Designing a minibinder for a mitochondrial K+-H+ exchange-related protein

The target is a mitochondrial K+-H+ exchange-related-domain-containing protein from Dothideomycetidae.

Target sequence: MRIFLLPISTRQTLIYCERVPYTPKPGQKRPLIEWAVDKAATTWAGFEKADKGWRKQLTYYGNQLFKRIPYQEWGLKSFPPATKAQLEEIDKGGLAFECLYPGSFMKGRNATELLKTLATERQAFHRRSMWTSMAMLPITIPFALVPIIPNIPFFWFAFRTYSHYRALYGGRLLEHITNKGMVQAKDSRVMDELYAAGLLKPSRQAVREATKPGDTDIEKVVKQAEEQAKEGKKEVVLLQGWNGKLIADAFHLSEMEVEIERAVEQVKNAIKKTDEQARTAKEVERATEQKTEALKDETKQ

Starting binder, 72 residues: DELRDFFARGFIISLEALKELEEEEESGEGPEERAIRKQILIDFAIIFLLLYIMNDQGEFDEFERWLERRRQ

Every structure and binding outcome here is a computed prediction, and none is measured in an experiment.

1. The binder with I46W and Q57S is predicted to outbind the starting design. Both mutations sit in helix 2. The larger W46 keeps isoleucine's contacts with target F154 and F155 and also reaches target A36, while the small S57 retains the hydrogen bond to target Y165. Extra nonpolar contact may help, but the two mutations can't be separated here. This variant becomes the template, the design we build on.

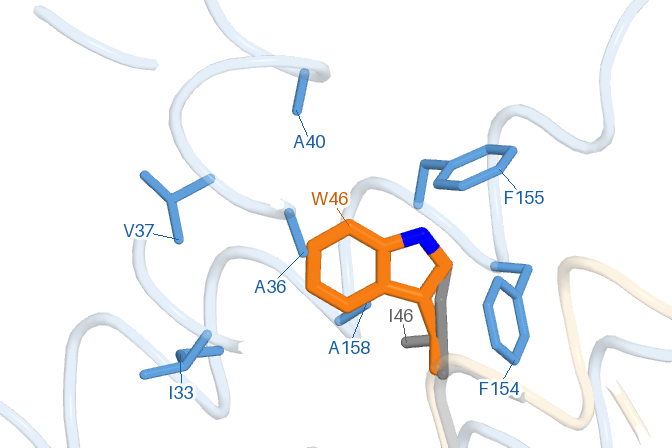
I46W near target A36, F154 and F155, with the old side chain gray, the new one orange and target residues blue. Here and below, any dashes link polar atoms that lie close in one sampled model; only those that persist from model to model count as bonds in the text.

2. Next come E32L, I53M and D56E, which together seem to help predicted binding. Along helix 2, L32 replaces a charge with a nonpolar group against target P147. M53 keeps the contacts with target I33, Y162 and Y165, and its backbone adds a hydrogen bond to Y165. Position 56 goes from grazing target T83 to a backbone hydrogen bond with target K84, which also gains a salt bridge to binder D61. Any of these could contribute, and all three mutations enter the template.

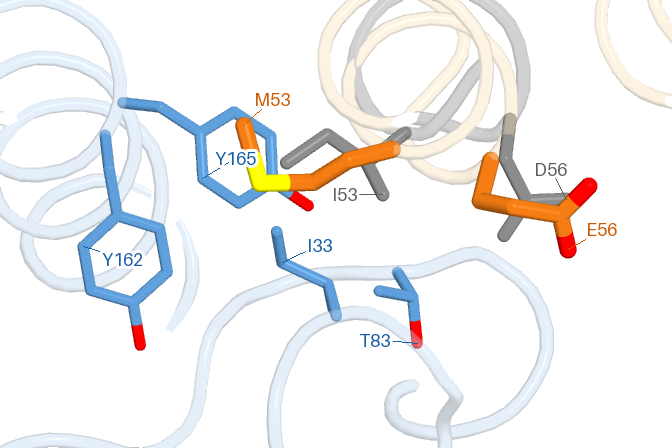
I53M and D56E with target I33, T83, Y162 and Y165.

3. Versus the template, the L21I, D43H, W46I variant is predicted to be an equally good binder. Position 21, in helix 1, has no lasting target contact. In helix 2, H43 keeps aspartate's hydrogen bond to target N151 and spreads onto target I141, A144 and F155, while I46 gives up target A36. Gain and loss may cancel, or neither may matter much. The template stays.

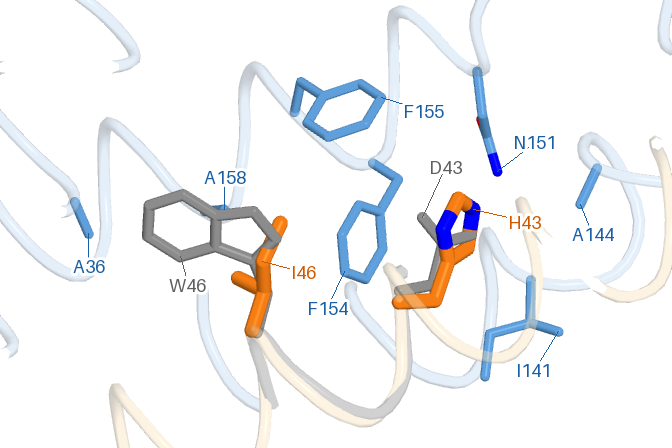
D43H and W46I among target A36, I141, A144, N151, F154 and F155.

4. With Q39N, D43H and M53F, the modelled binder holds the target less firmly. Q39, in helix 2, hydrogen-bonds to the backbone of target I149 and N151; the shorter asparagine bonds to target A144 instead and loses touch with P150. H43 again broadens its contacts, and F53 keeps methionine's partners. We can't single out a cause, and we keep none of the three.

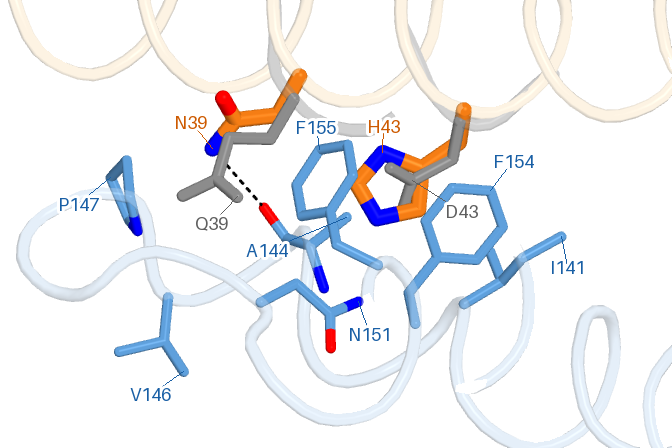
D43H and Q39N beside target I141, A144, P147, N151 and F154.

5. Now take L41A, which impairs predicted binding. Neither side chain at this helix 2 position makes steady contact with the target, so direct contacts don't explain the loss. Perhaps the leucine supports the binder's own fold. L41 stays.

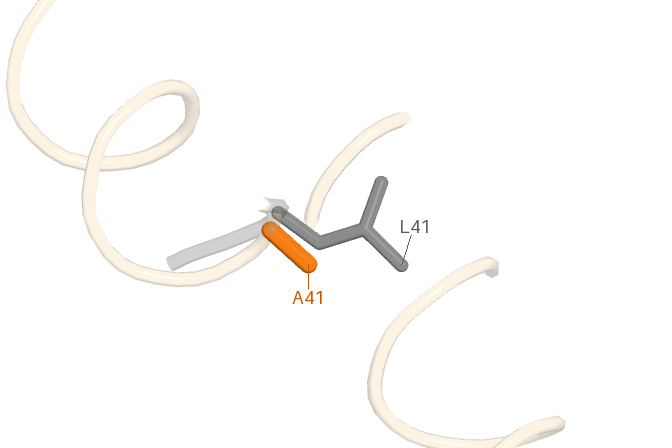
L41A, with no target residue close enough to draw.

6. When M54Y is introduced into the template, predicted binding declines sharply. M54, in helix 2, lies against target M130 and W131. Tyrosine keeps both, adds target M134 and T161, and hydrogen-bonds to the M130 backbone. Yet binder L50 loses target Y162, and M53 loses its bond to target Y165. The rigid ring may displace its neighbors where a flexible methionine fits, so we keep M54.

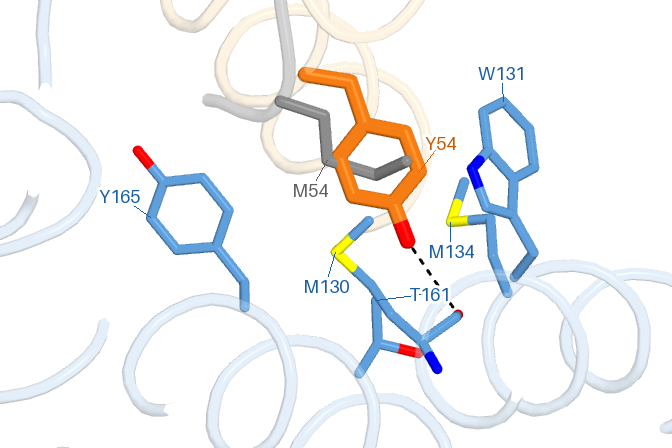
M54Y with target M130, W131, M134, T161 and Y165.

7. The binder with D43H and W46I is predicted to match the template. As in variant 3, histidine keeps the bond to target N151 and covers more nonpolar surface, while isoleucine lets go of target A36. Leaving out L21I makes no evident difference, and the template is unchanged.

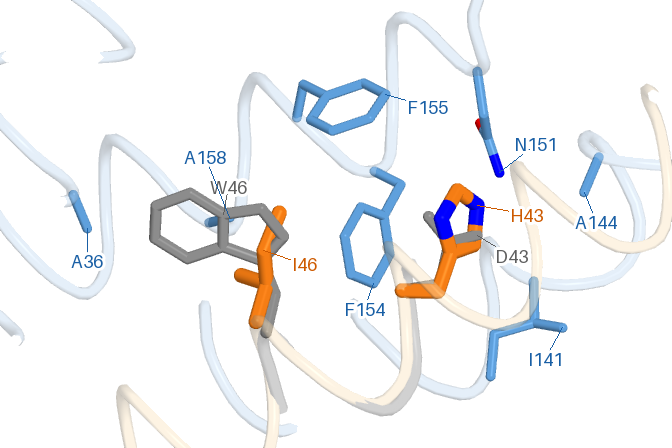
D43H and W46I near target A36, I141, N151, F154 and F155.

8. W46I on its own seems neutral in the prediction. Isoleucine still meets target F154 and F155, so tryptophan's reach to target A36 looks dispensable in this template. That cautions us against crediting tryptophan for the gain in variant 1. W46 stays.

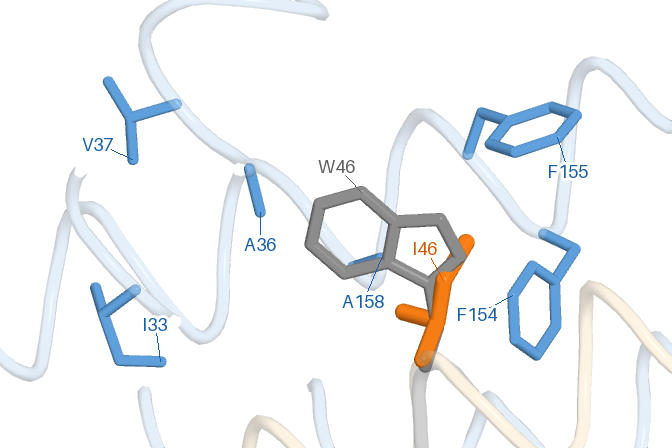
W46I with target I33, A36, V37, F154, F155 and A158.

9. Against the template, the W46I, R70A variant is expected to bind about equally well. I46 behaves as before, and position 70, in helix 3, stays off the target with either side chain. The arginine appears to matter little, and neither mutation is adopted.

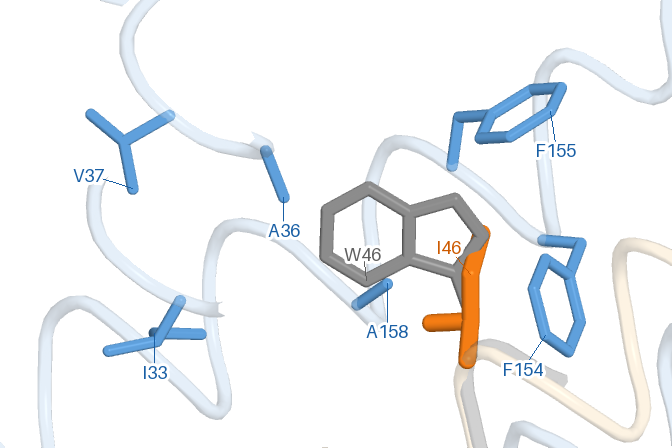
W46I facing target A36, F154, F155 and their neighbors.

10. With I13A, S14N and E25P, the modelled binder holds the target just as firmly. Positions 13 and 14 are in helix 1, and 25 is in the following loop, where proline is generally easier to accommodate. None engages the target before or after, which may explain the tolerance. We keep the template.

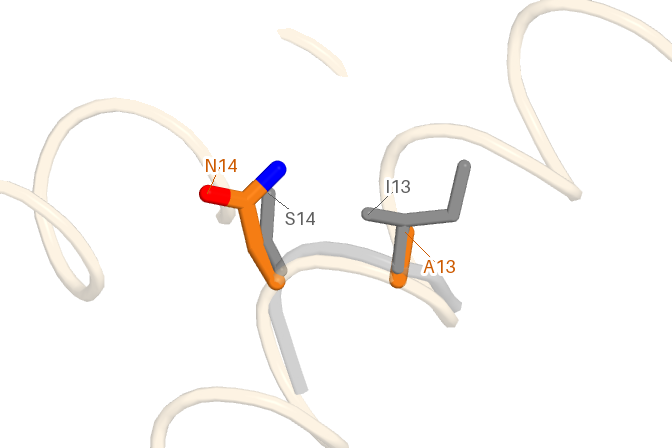
I13A and S14N, with no target residue within drawing range.

11. Now consider I42N, I47Q and M53K, which together severely impair predicted binding. In the template, I42 rests on target F155, I47 on target L137 and F154, and M53 on target I33, Y162 and Y165. The variant can't be placed reliably, so its contacts are unknown. Burying polar or charged groups against these greasy surfaces is probably costly, though we can't apportion the loss. All three are dropped.

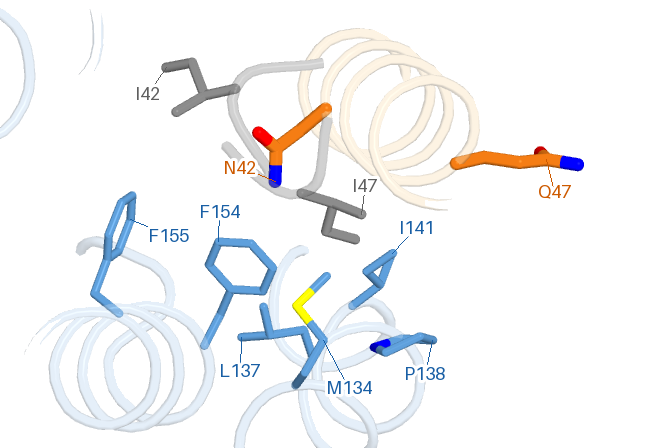
I47Q and I42N, laid onto the earlier design's pose, near target L137, I141, F154 and F155.

12. When D1S is introduced into the template, predicted binding improves greatly. Neither residue at the binder's N-terminus has a steady target contact, so the contacts offer no explanation. Serine can cap a helix, but so can aspartate; removing a negative charge might matter, though that is a guess. This variant is the new template.

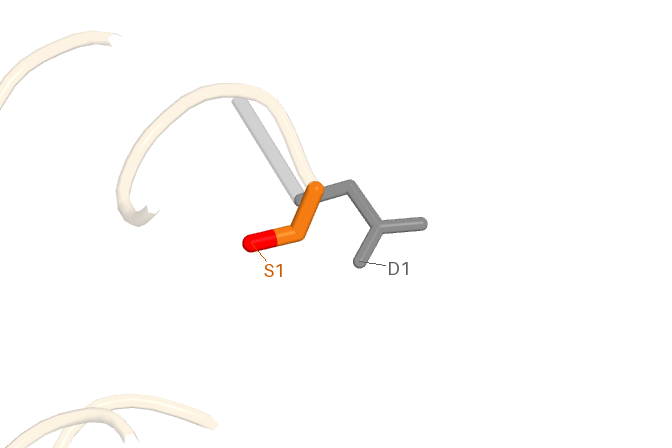
D1S, with no target residue near enough to show.

13. The binder with Q39N is predicted to bind as well as the template. Asparagine keeps the contact with target A144 and the hydrogen bond to the I149 backbone, but loses P150 and the bond to N151. A shorter amide apparently serves this target loop adequately. With no gain, Q39 stays.

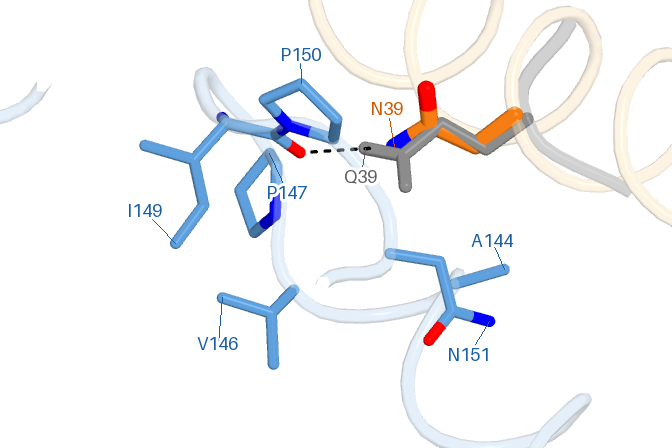
Q39N beside target A144, P147, I149, P150 and N151.

14. E59V seems to hurt predicted binding badly. E59, in helix 3, forms a salt bridge with target R127 and hydrogen-bonds to target W131 and Y169. Valine touches both aromatic residues but can make none of those polar bonds, and it loses target M130. That lost network is the likely cause, so we keep the glutamate.

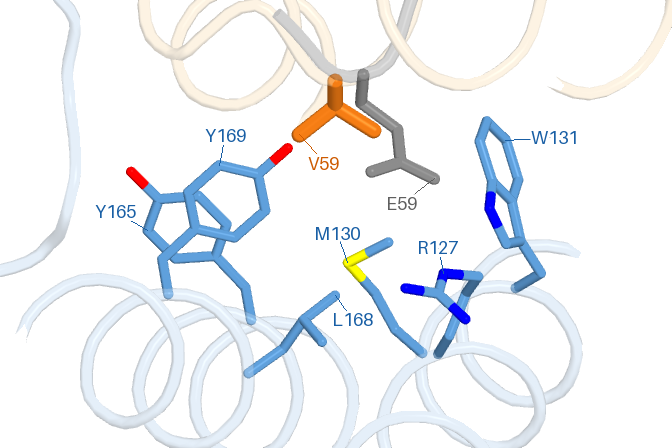
E59V with target R127, M130, W131 and Y169.

15. Versus the template, the D43H variant is probably an equally good binder in the model. Histidine adds contacts with target I141 and F155, while binder W46 loses F155. Both aspartate and histidine hydrogen-bond to target N151, which may count for more than size or charge. D43 stays.

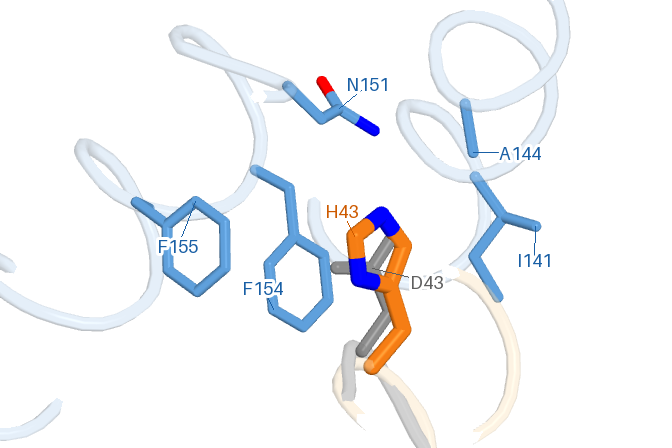
D43H among target I141, A144, N151, F154 and F155.

16. With R37L, D43H and W46I, the binder is predicted to hold the target less firmly. H43 again bonds to target N151, and I46 gives up target A36. That pair was neutral on the earlier template, so suspicion falls on R37L, although it isn't tested alone. Position 37, in helix 2, has no stable target contact to account for the loss. The template stands.

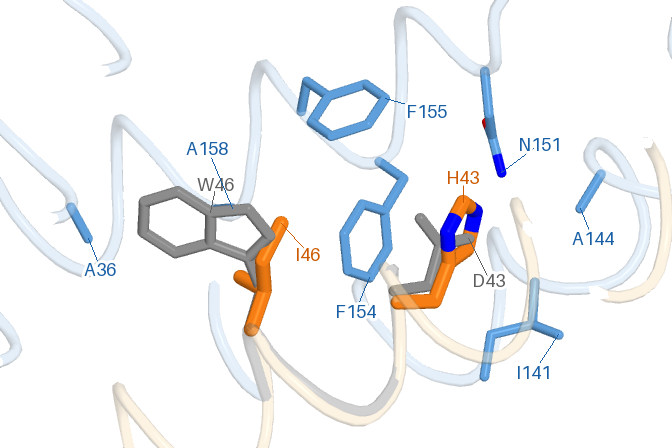
D43H and W46I with target A36, I141, A144, N151, F154 and F155.

17. Now take Q39N, D43H and F63L, which together weaken predicted binding. N39 trades its bonds to target I149 and N151 for one to the A144 backbone, as in variant 4, and H43 keeps N151. In helix 3, L63 gains a contact with target W131, while binder S57 loses its bond to the backbone of target A82. Q39N and D43H are each neutral alone, so their pairing or F63L may be responsible. None is kept.

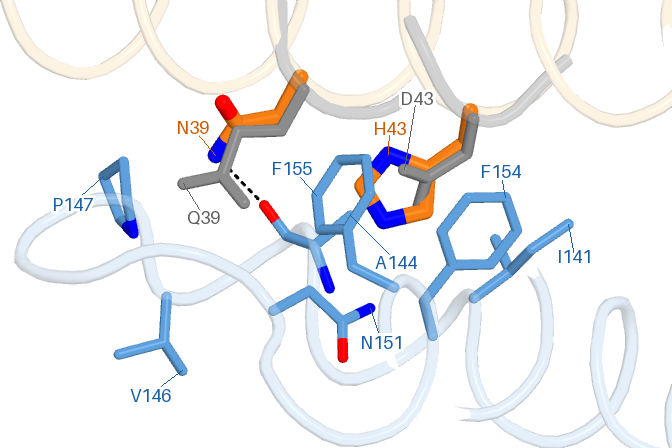
D43H and Q39N near target I141, A144, P147, N151 and F155.

The best design is variant 12, carrying D1S, E32L, I46W, I53M, D56E and Q57S. It has a confidently modelled interface and is predicted to bind far better than the start.

Final binder: SELRDFFARGFIISLEALKELEEEEESGEGPLERAIRKQILIDFAWIFLLLYMMNESGEFDEFERWLERRRQ

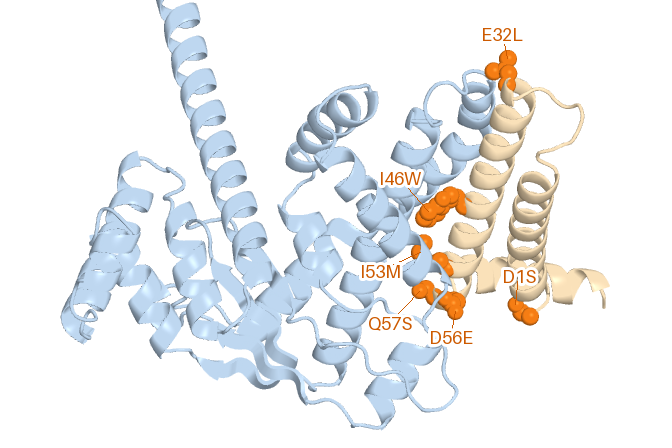
The final complex, with the target pale blue, the binder pale orange and side chains that differ from the start as orange spheres.

So what does this target want? The predictions favor a long, largely nonpolar face on binder helix 2. I42, I47 and either tryptophan or isoleucine at 46 cover the target's F154 and F155 region. L50 and M53 lie along target Y162, L32 meets target P147, and a flexible M54 fits against target M130 and W131.

They also favor well-placed polar groups: an amide at binder 39 for the target's loop backbone, aspartate or histidine at 43 for target N151, and serine at 57 for target Y165. The strongest evidence is for glutamate at 59, facing target R127, W131 and Y169.

The predictions argue against making binder 42, 47 and 53 polar together, against tyrosine at 54 or valine at 59, and possibly against pairing N39 with H43. Away from the interface, they favor serine at 1, leucine at 41 and, less certainly, arginine at 37.